Designing a minibinder against a PIN family toxin

The target is the PIN family toxin component of a toxin-antitoxin system from Coriobacteriia.

Target sequence: MKTRRFLIDINVVLDLILARAPFDVEALKIFSLAEAKEVDLFLSSDAISTIAYLVEKNRNKQTARQTLAILLDYVSLAPLDEEHVMKALALDFSDIEDSLAAAVADSADVEAIITRNTKDFKNSPVPAITPGEFMSGWDCGIRGA

Starting binder sequence: MEELRKILKEAAEEYKKETKEEGEMKKIQLMFYLLMNEGEKFEKGDFEENLKLLKEVVKEVLK

The predicted pose of the binder on its target:
């Protein structure tokens, strides 16, 4: 059976890493599925530098380094190249970083983007669902088996 | 290294008493807790050795 594939928005990753209640629990459930190999989670490769910056600002450089290494136990990076950037710039998004995630998701053969703010992705070529919508579909027997 | 292991184990055991999660969720939660709250302890060690130690401590505490 082929594992189902999703791109995860940077803010959901930060909810987990920084324990941002009440959103951290759903992020934790999603990551536990990835650890169990029940789902393949992808993160746009440009998100790495943003996560590093935010963790370094919030804590320190060594914490950021170790956090990034541990994060990669749970997510795979989806590559971002010039074609993805040009696609992203052509999308009608208010936030360029979100358009990059959408363009990367389009190329990464994922089913959806998991994000708390699906309205920011209304013009995405790949559908966006909330962590709650993802988990509700999972709990109702929409598992990859 | 043994000093760092002891520090991490003590922090992990204390946090473990406070969390209500179980299984893989508890493991993940504990991992990021140690990263965010004990991260400065890694300033002087080798990156790969510190990473290995962190994973070992989490595994040991949850055995």
């Amino acid at each position: 059976m082929k594992t189902r594939r999703f791109l995860i928005d940077i803010n959901v990753v930060l909810d987990l890493i920084l324990a941002r209640a009440p959103f951290d629990v759903e992020a934790l459930k999603i990551f536990s599925l990835a650890e169990a190999k029940e789902v393949d989670l992808f993160l746009s490769s440009d998100a790495i530098s943003t996560i590093a910056y935010l963790v370094e600002k919030n804590r320190n450089k060594q914490t950021a380094r170790q956090t990034l290494a541990i994060l990669l136990d749970y997510v795979s990076l989806a590559p971002l190249d010039e074609e993805h950037v040009m696609k992203a710039l052509a999308l009608d998004f208010s936030d360029i970083e979100d358009s990059l995630a959408a363009a990367v998701a389009d190329s990464a053969d994922v089913e959806a983007i998991i994000t708390r703010n699906t309205k920011d992705f209304k013009n995405s070529p790949v559908p966006a669902i909330t962590p709650g919508e993802f988990m509700s579909g999972w709990d109702c027997g929409i598992r990859g088996a | 290294m043994e000093e760092l292991r002891k520090i991490l184990k003590e922090a992990a055991e204390e946090y473990k008493k406070e969390t209500k999660e179980e299984g893989e969720m508890k493991k993940i939660q504990l991992m990021f807790y140690l990263l965010m709250n004990e991260g400065e302890k890694f300033e002087k060690g080798d990156f790969e050795e510190n990473l290995k130690l962190l994973k070992e401590v989490v595994k040991e505490v949850l055995k």

All structures and outcomes here are computed predictions, and none has been tested in the laboratory.

What does I28E+F47L do to the starting binder? In its second helix, I28 rests against target L16, L28, F31, S32 and Y74. In its third, F47 lies along target R65 and Q66, with a backbone hydrogen bond to Q66.

Prediction: The pair is computed to be unfavorable and is dropped. E28 hydrogen bonds to target S32, but loses L16 and sits near the like charge of E35, while L47 touches only target Q66. Placing a carboxylate among hydrophobic residues and beside another acid is probably costly, though either substitution could be responsible.

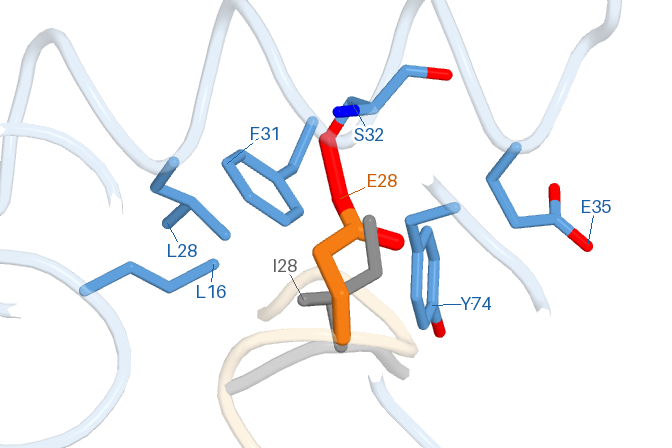
Binder I28E beside target L16, L28, F31, S32, E35 and Y74, with the old side chain gray, the new one orange and target residues blue. Only one of the repeated predictions is pictured each time, with dashes for its possible hydrogen bonds; the description keeps to bonds found in a majority of the models.

How does F47W fare, putting a larger aromatic ring where the binder's phenylalanine meets target R65 and Q66?

Prediction: The modelled interface deteriorates, so F47 stays. W47 keeps target R65 but loses Q66, hydrogen bond included. Binder L35, L51 and L54 also lose contact with target T67, A69 and I70, respectively, which suggests that the bulky indole disturbs the packing around it.

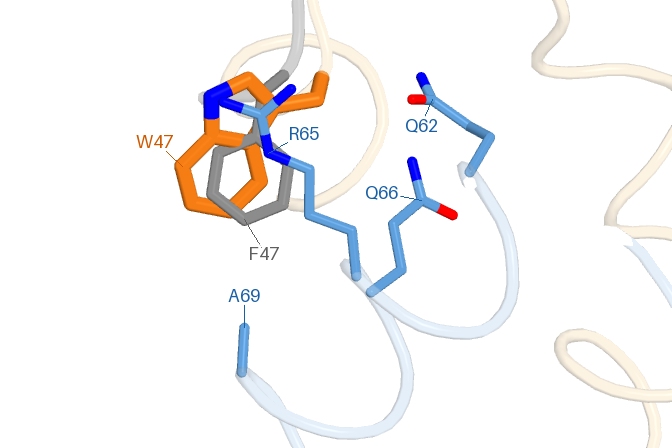
Binder F47W with target Q62, R65, Q66 and A69.

What follows from G39A? This glycine in the binder's second helix only grazes target N60 and T63.

Prediction: The substitution is predicted to boost binding, and this design becomes the parent sequence, the base for further changes. A39 nestles against target R59 and T63 and makes backbone hydrogen bonds to N60 and T63. Farther off, binder K27 and I28 gain backbone hydrogen bonds to target E35, and binder K26 meets target S32, while binder E21 and M25 lose their contacts. The added methyl group probably fills a small gap, and alanine may also steady the helix.

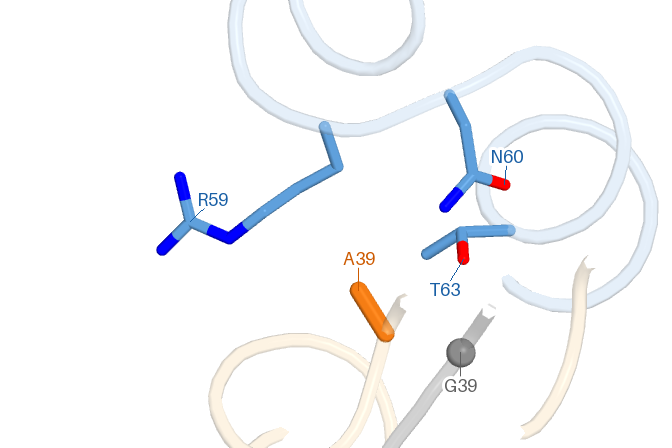
Binder G39A with target R59, N60 and T63.

Does N50Q make a difference? It lengthens an amide side chain in the binder's third helix that just brushes target Q66.

Prediction: Predicted affinity falls, and N50 is retained. Q50 still makes only marginal contact with target Q66, so the local contacts do not explain the result. Changes elsewhere may contribute: target E35 loses its hydrogen bonds to binder K27 and I28, and the like-charged binder E24 comes close to it.

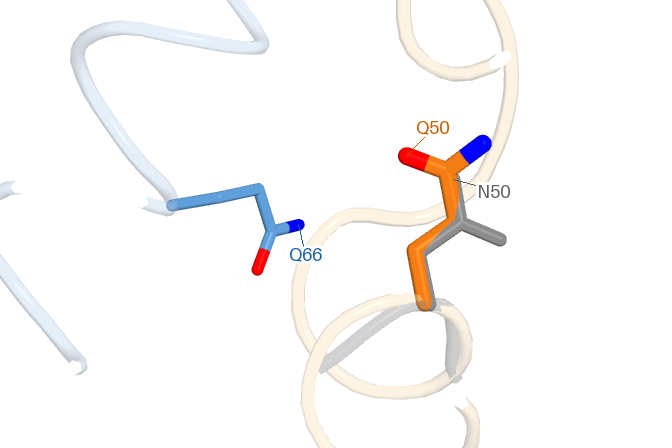
Binder N50Q with target Q66.

What about I28V+F47I? In the parent sequence, I28 touches target L16, F31 and Y74, and F47 touches target R65, Q66 and A69. They make backbone hydrogen bonds to target E35 and Q66, respectively.

Prediction: Predicted affinity is essentially unchanged, and the parent sequence stands. V28 holds on to target F31 and Y74, and I47 lies against target Q62, R65 and Q66, with neither hydrogen bond retained. Binder F32 and M36 pick up target Y74 and V55, perhaps offsetting the losses. Together, these smaller hydrophobic residues seem tolerated.

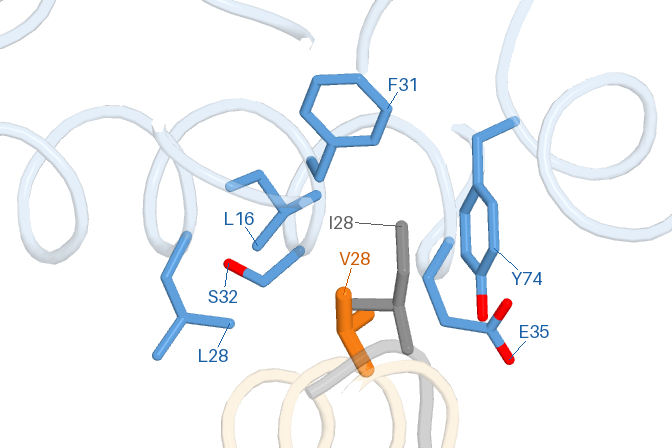
Binder I28V with target L16, L28, F31, S32, E35 and Y74.

How does the binder respond to I28Y+E43V? Both sit in its second helix, I28 against target L16, F31 and Y74, and E43 against target N60.

Prediction: The modelled interface deteriorates sharply, and neither substitution is kept. Y28 actually reaches more of the target, adding contact with L28 and S32 and hydrogen bonds to both, while V43 still touches target N60. However, the backbone hydrogen bonds to target E35 disappear. Tyrosine may be too large to let the helix settle, but its effect cannot be separated from that of valine, a poor helix former.

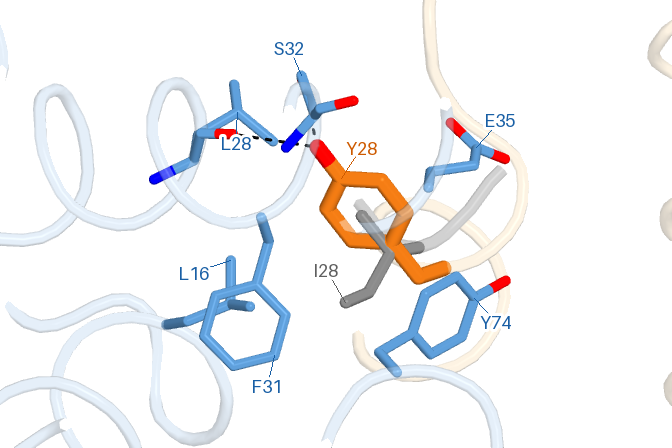
Binder I28Y with target L16, L28, F31, S32, E35 and Y74.

What happens with M36E? This methionine in the binder's second helix contacts target I17, R59 and T67 and makes a backbone hydrogen bond to R59.

Prediction: The change is predicted to diminish binding greatly and is discarded. E36 forms a salt bridge with target R59, but gives up I17, T67 and the backbone hydrogen bond. The hydrogen bonds to target E35 go too. A charge pair apparently cannot replace the nonpolar packing that methionine supplies.

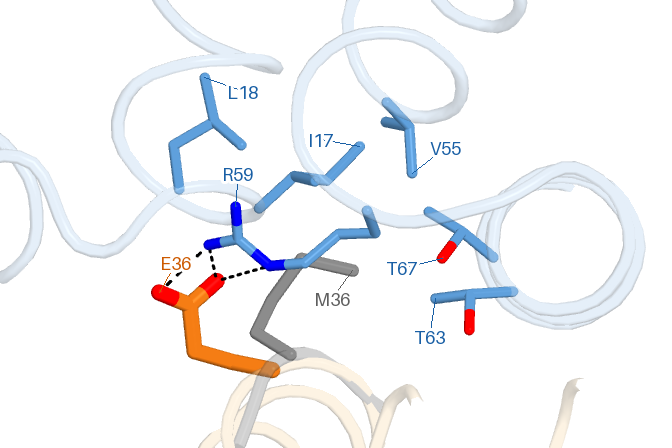
Binder M36E with target I17, L18, V55, R59, T63 and T67.

And Q29E, which turns an amide into an acid where the binder's second helix touches target L28?

Prediction: The substitution is computed to be about neutral, so Q29 remains. E29 keeps the same contact with target L28, probably because that contact uses the carbon stem the two side chains share.

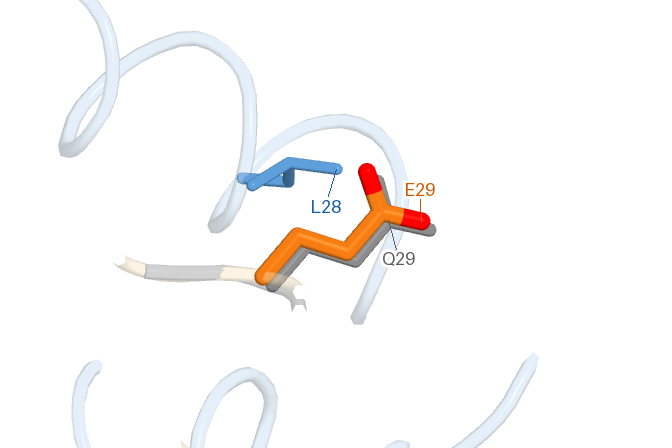
Binder Q29E with target L28.

Where does Q29Y+L51T lead? Binder Q29 leans on target L28, while L51, in the third helix, covers target A69 and I70 and has a backbone hydrogen bond to Q66.

Prediction: Predicted affinity falls steeply, leaving the parent sequence in place. Y29 touches target L16 and L28 and hydrogen bonds to D24, but T51 scarcely reaches target Q66 and I70. The hydrogen bonds to target E35 are also lost. Removing leucine's hydrophobic cover is a plausible cause, although neither substitution is tested alone.

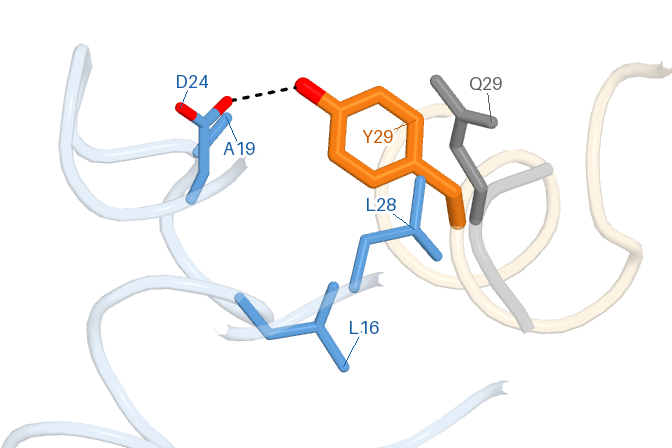
Binder Q29Y with target L16, A19, D24 and L28.

What is the effect of K44N, at a binder loop position with no lasting contact with the target?

Prediction: Modelled binding stays about level, and the design is not carried forward. N44 likewise has no regular partner, which probably explains the indifference. A new contact between binder L51 and target Q66 brings no evident benefit.

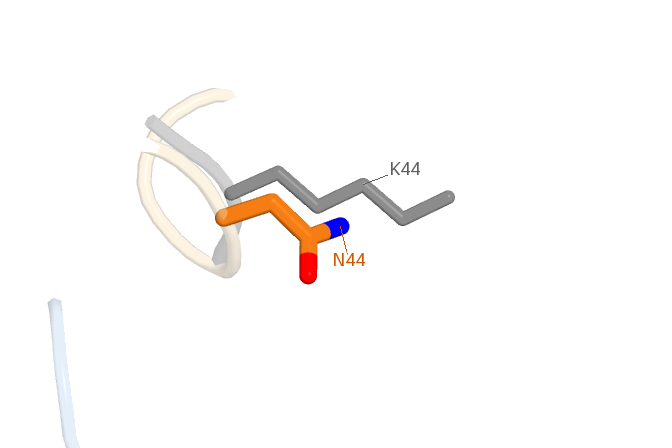
Binder K44N, with no target residue near enough to draw.

How does L35I+E43D turn out? In the binder's second helix, L35 lies across target Q66, T67 and I70, and E43 meets target N60.

Prediction: This design is computed to be unfavorable and is set aside. I35 keeps target Q66 and I70 but loses T67, while D43 stays on target N60. Binder F47 also loses target A69, and binder L51 its hydrogen bond to target Q66. Branching nearer the backbone may spoil the fit at position 35, or aspartate may weaken the helix.

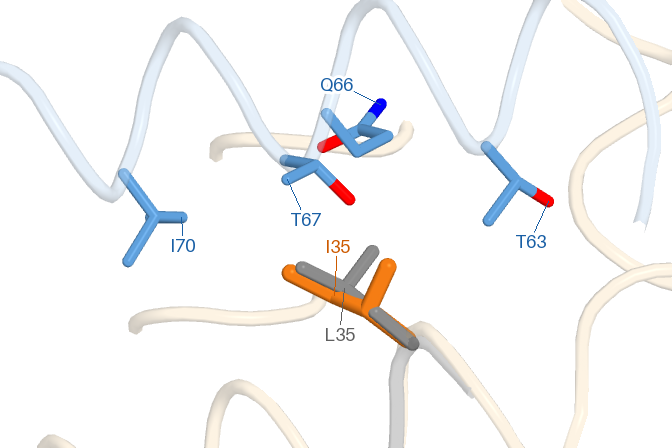
Binder L35I with target T63, Q66, T67 and I70.

What comes of F47E+K55P in the binder's third helix? F47 sits against target R65, Q66 and A69, while K55 touches target I70 and forms a salt bridge with D73.

Prediction: The pair is predicted to diminish binding severely and is not adopted. E47 touches target Q62 and pairs with the charge of R65, but leaves Q66 and A69. P55 has no stable target contact. Lost packing, the missing salt bridge to target D73 and proline's tendency to disrupt helices could all contribute.

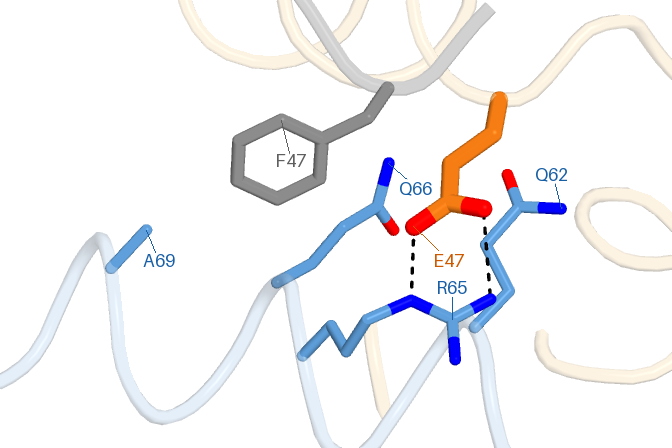
Binder F47E with target Q62, R65, Q66 and A69.

What does E22Q+M31F bring? E22, in the binder's first helix, has no consistent target contact, and M31, in its second, touches target I70.

Prediction: The modelled interface improves, and both substitutions join G39A in the parent sequence. Binder F31 keeps target I70 and adds Y74, while Q22 still has no regular partner. An aromatic ring spanning these hydrophobic neighbors is the likelier explanation, but a contribution from removing the charge at position 22 cannot be excluded.

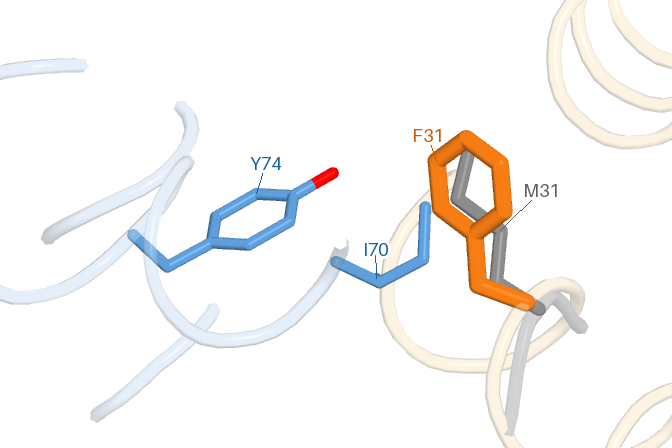
Binder M31F with target I70 and Y74.

How does F31A+F32D compare with this parent sequence? Binder F31 contacts target I70 and Y74, and its helix neighbor F32 sits among target L16, I17, T67, I70 and L71.

Prediction: Predicted affinity falls drastically, and both phenylalanines stay. The binder can no longer be placed reliably on the target, so no new contacts can be described. Removing both rings and offering a charge to a largely nonpolar patch probably dismantles the core of the interface, though each substitution's share is unknown.

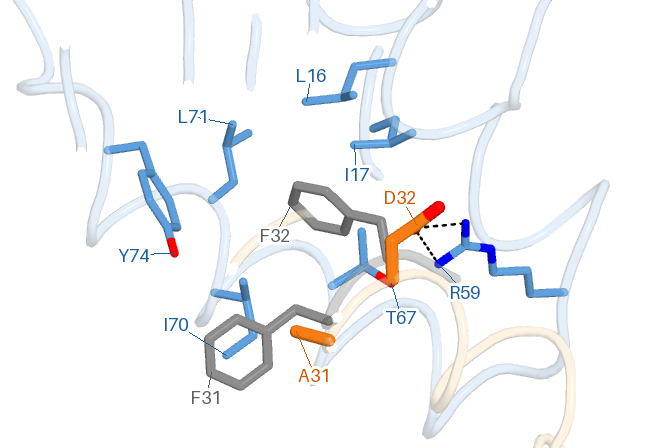
Binder F31A+F32D with target L16, I17, R59, T67, I70, L71 and Y74.

What about M36Q, an uncharged polar replacement of similar length? Binder M36 now touches target I17 and R59, with a backbone hydrogen bond to R59.

Prediction: Glutamine is computed to be unfavorable, so methionine is kept. Q36 retains the backbone bond, adds a further hydrogen bond to target R59 and touches L18, but loses I17. As with glutamate, polar bonding seems a poor trade for hydrophobic contact with target I17.

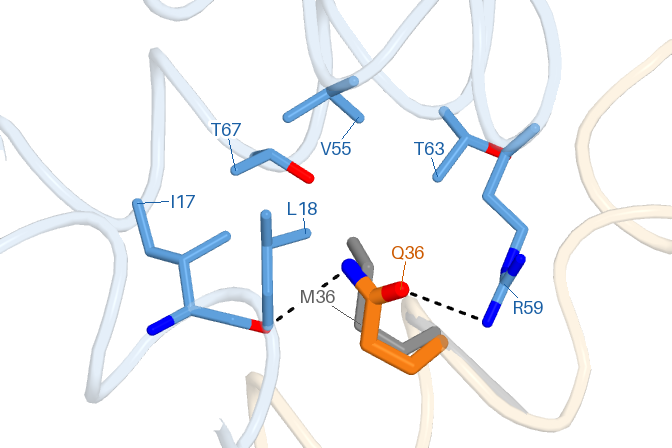
Binder M36Q with target I17, L18, V55, R59, T63 and T67.

What does E24S do, removing a charge from a binder loop residue that has no persistent contact with the target?

Prediction: Predicted affinity hardly moves, and the parent sequence is unchanged. S24 does not engage the target either, suggesting that this side chain contributes little to the interface.

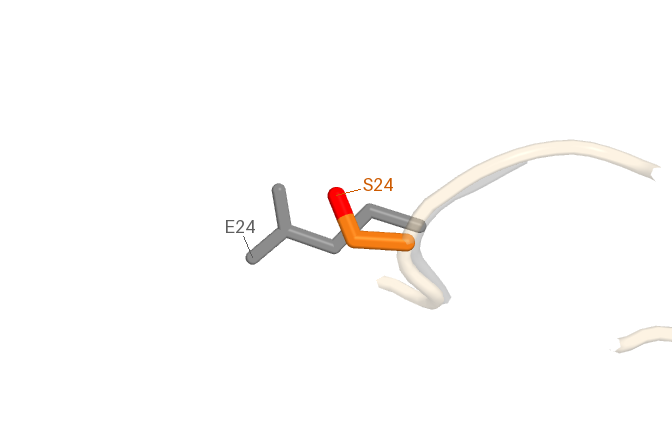
Binder E24S, with no target residue near enough to draw.

The best design overall is E22Q+M31F+G39A. Its interface is modelled with confidence, and its predicted binding is far better than that of the starting binder.

Final binder sequence: MEELRKILKEAAEEYKKETKEQGEMKKIQLFFYLLMNEAEKFEKGDFEENLKLLKEVVKEVLK

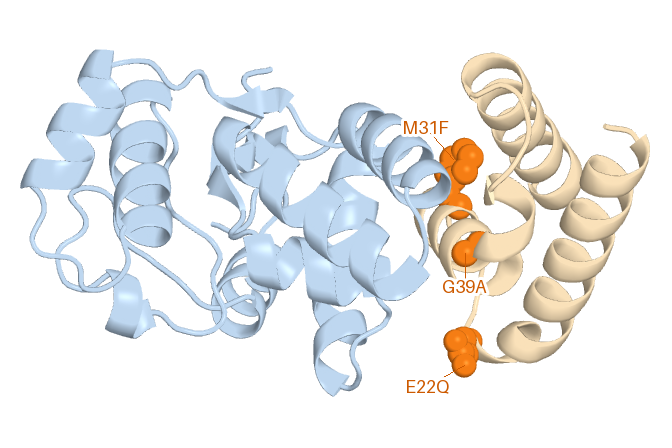
The final complex, with the target pale blue, the binder pale orange and side chains that differ from the start as orange spheres.

What, then, does this target want from a binder? The predictions favor a hydrophobic face on the binder's second helix. F32 sits among target L16, I17, T67, I70 and L71, flanked by an aromatic residue at position 31 for target I70 and Y74 and a leucine at 35 for target Q66, T67 and I70. Position 28 suits a modest aliphatic residue against target F31 and Y74. Single substitutions give the clearest evidence, favoring methionine at 36 to reach target I17, and alanine over glycine at 39 beside target R59 and T63.

On the third helix, the favored designs keep phenylalanine at 47, although isoleucine is tolerated alongside I28V. They also keep leucines at 51 and 54 over target I70, and lysine at 55 opposite target D73. Binder positions 24, 29 and 44 accept the single polar changes tried.

The predictions argue against polar replacements at 36, tryptophan at 47 and glutamine at 50. With less certainty, because the substitutions come in pairs, they also disfavor acids at 28, 32 and 47, tyrosine at 28, small residues at 31 and 51, isoleucine at 35 and proline at 55. Across these designs, a new hydrogen bond or salt bridge does not make up for lost hydrophobic fit.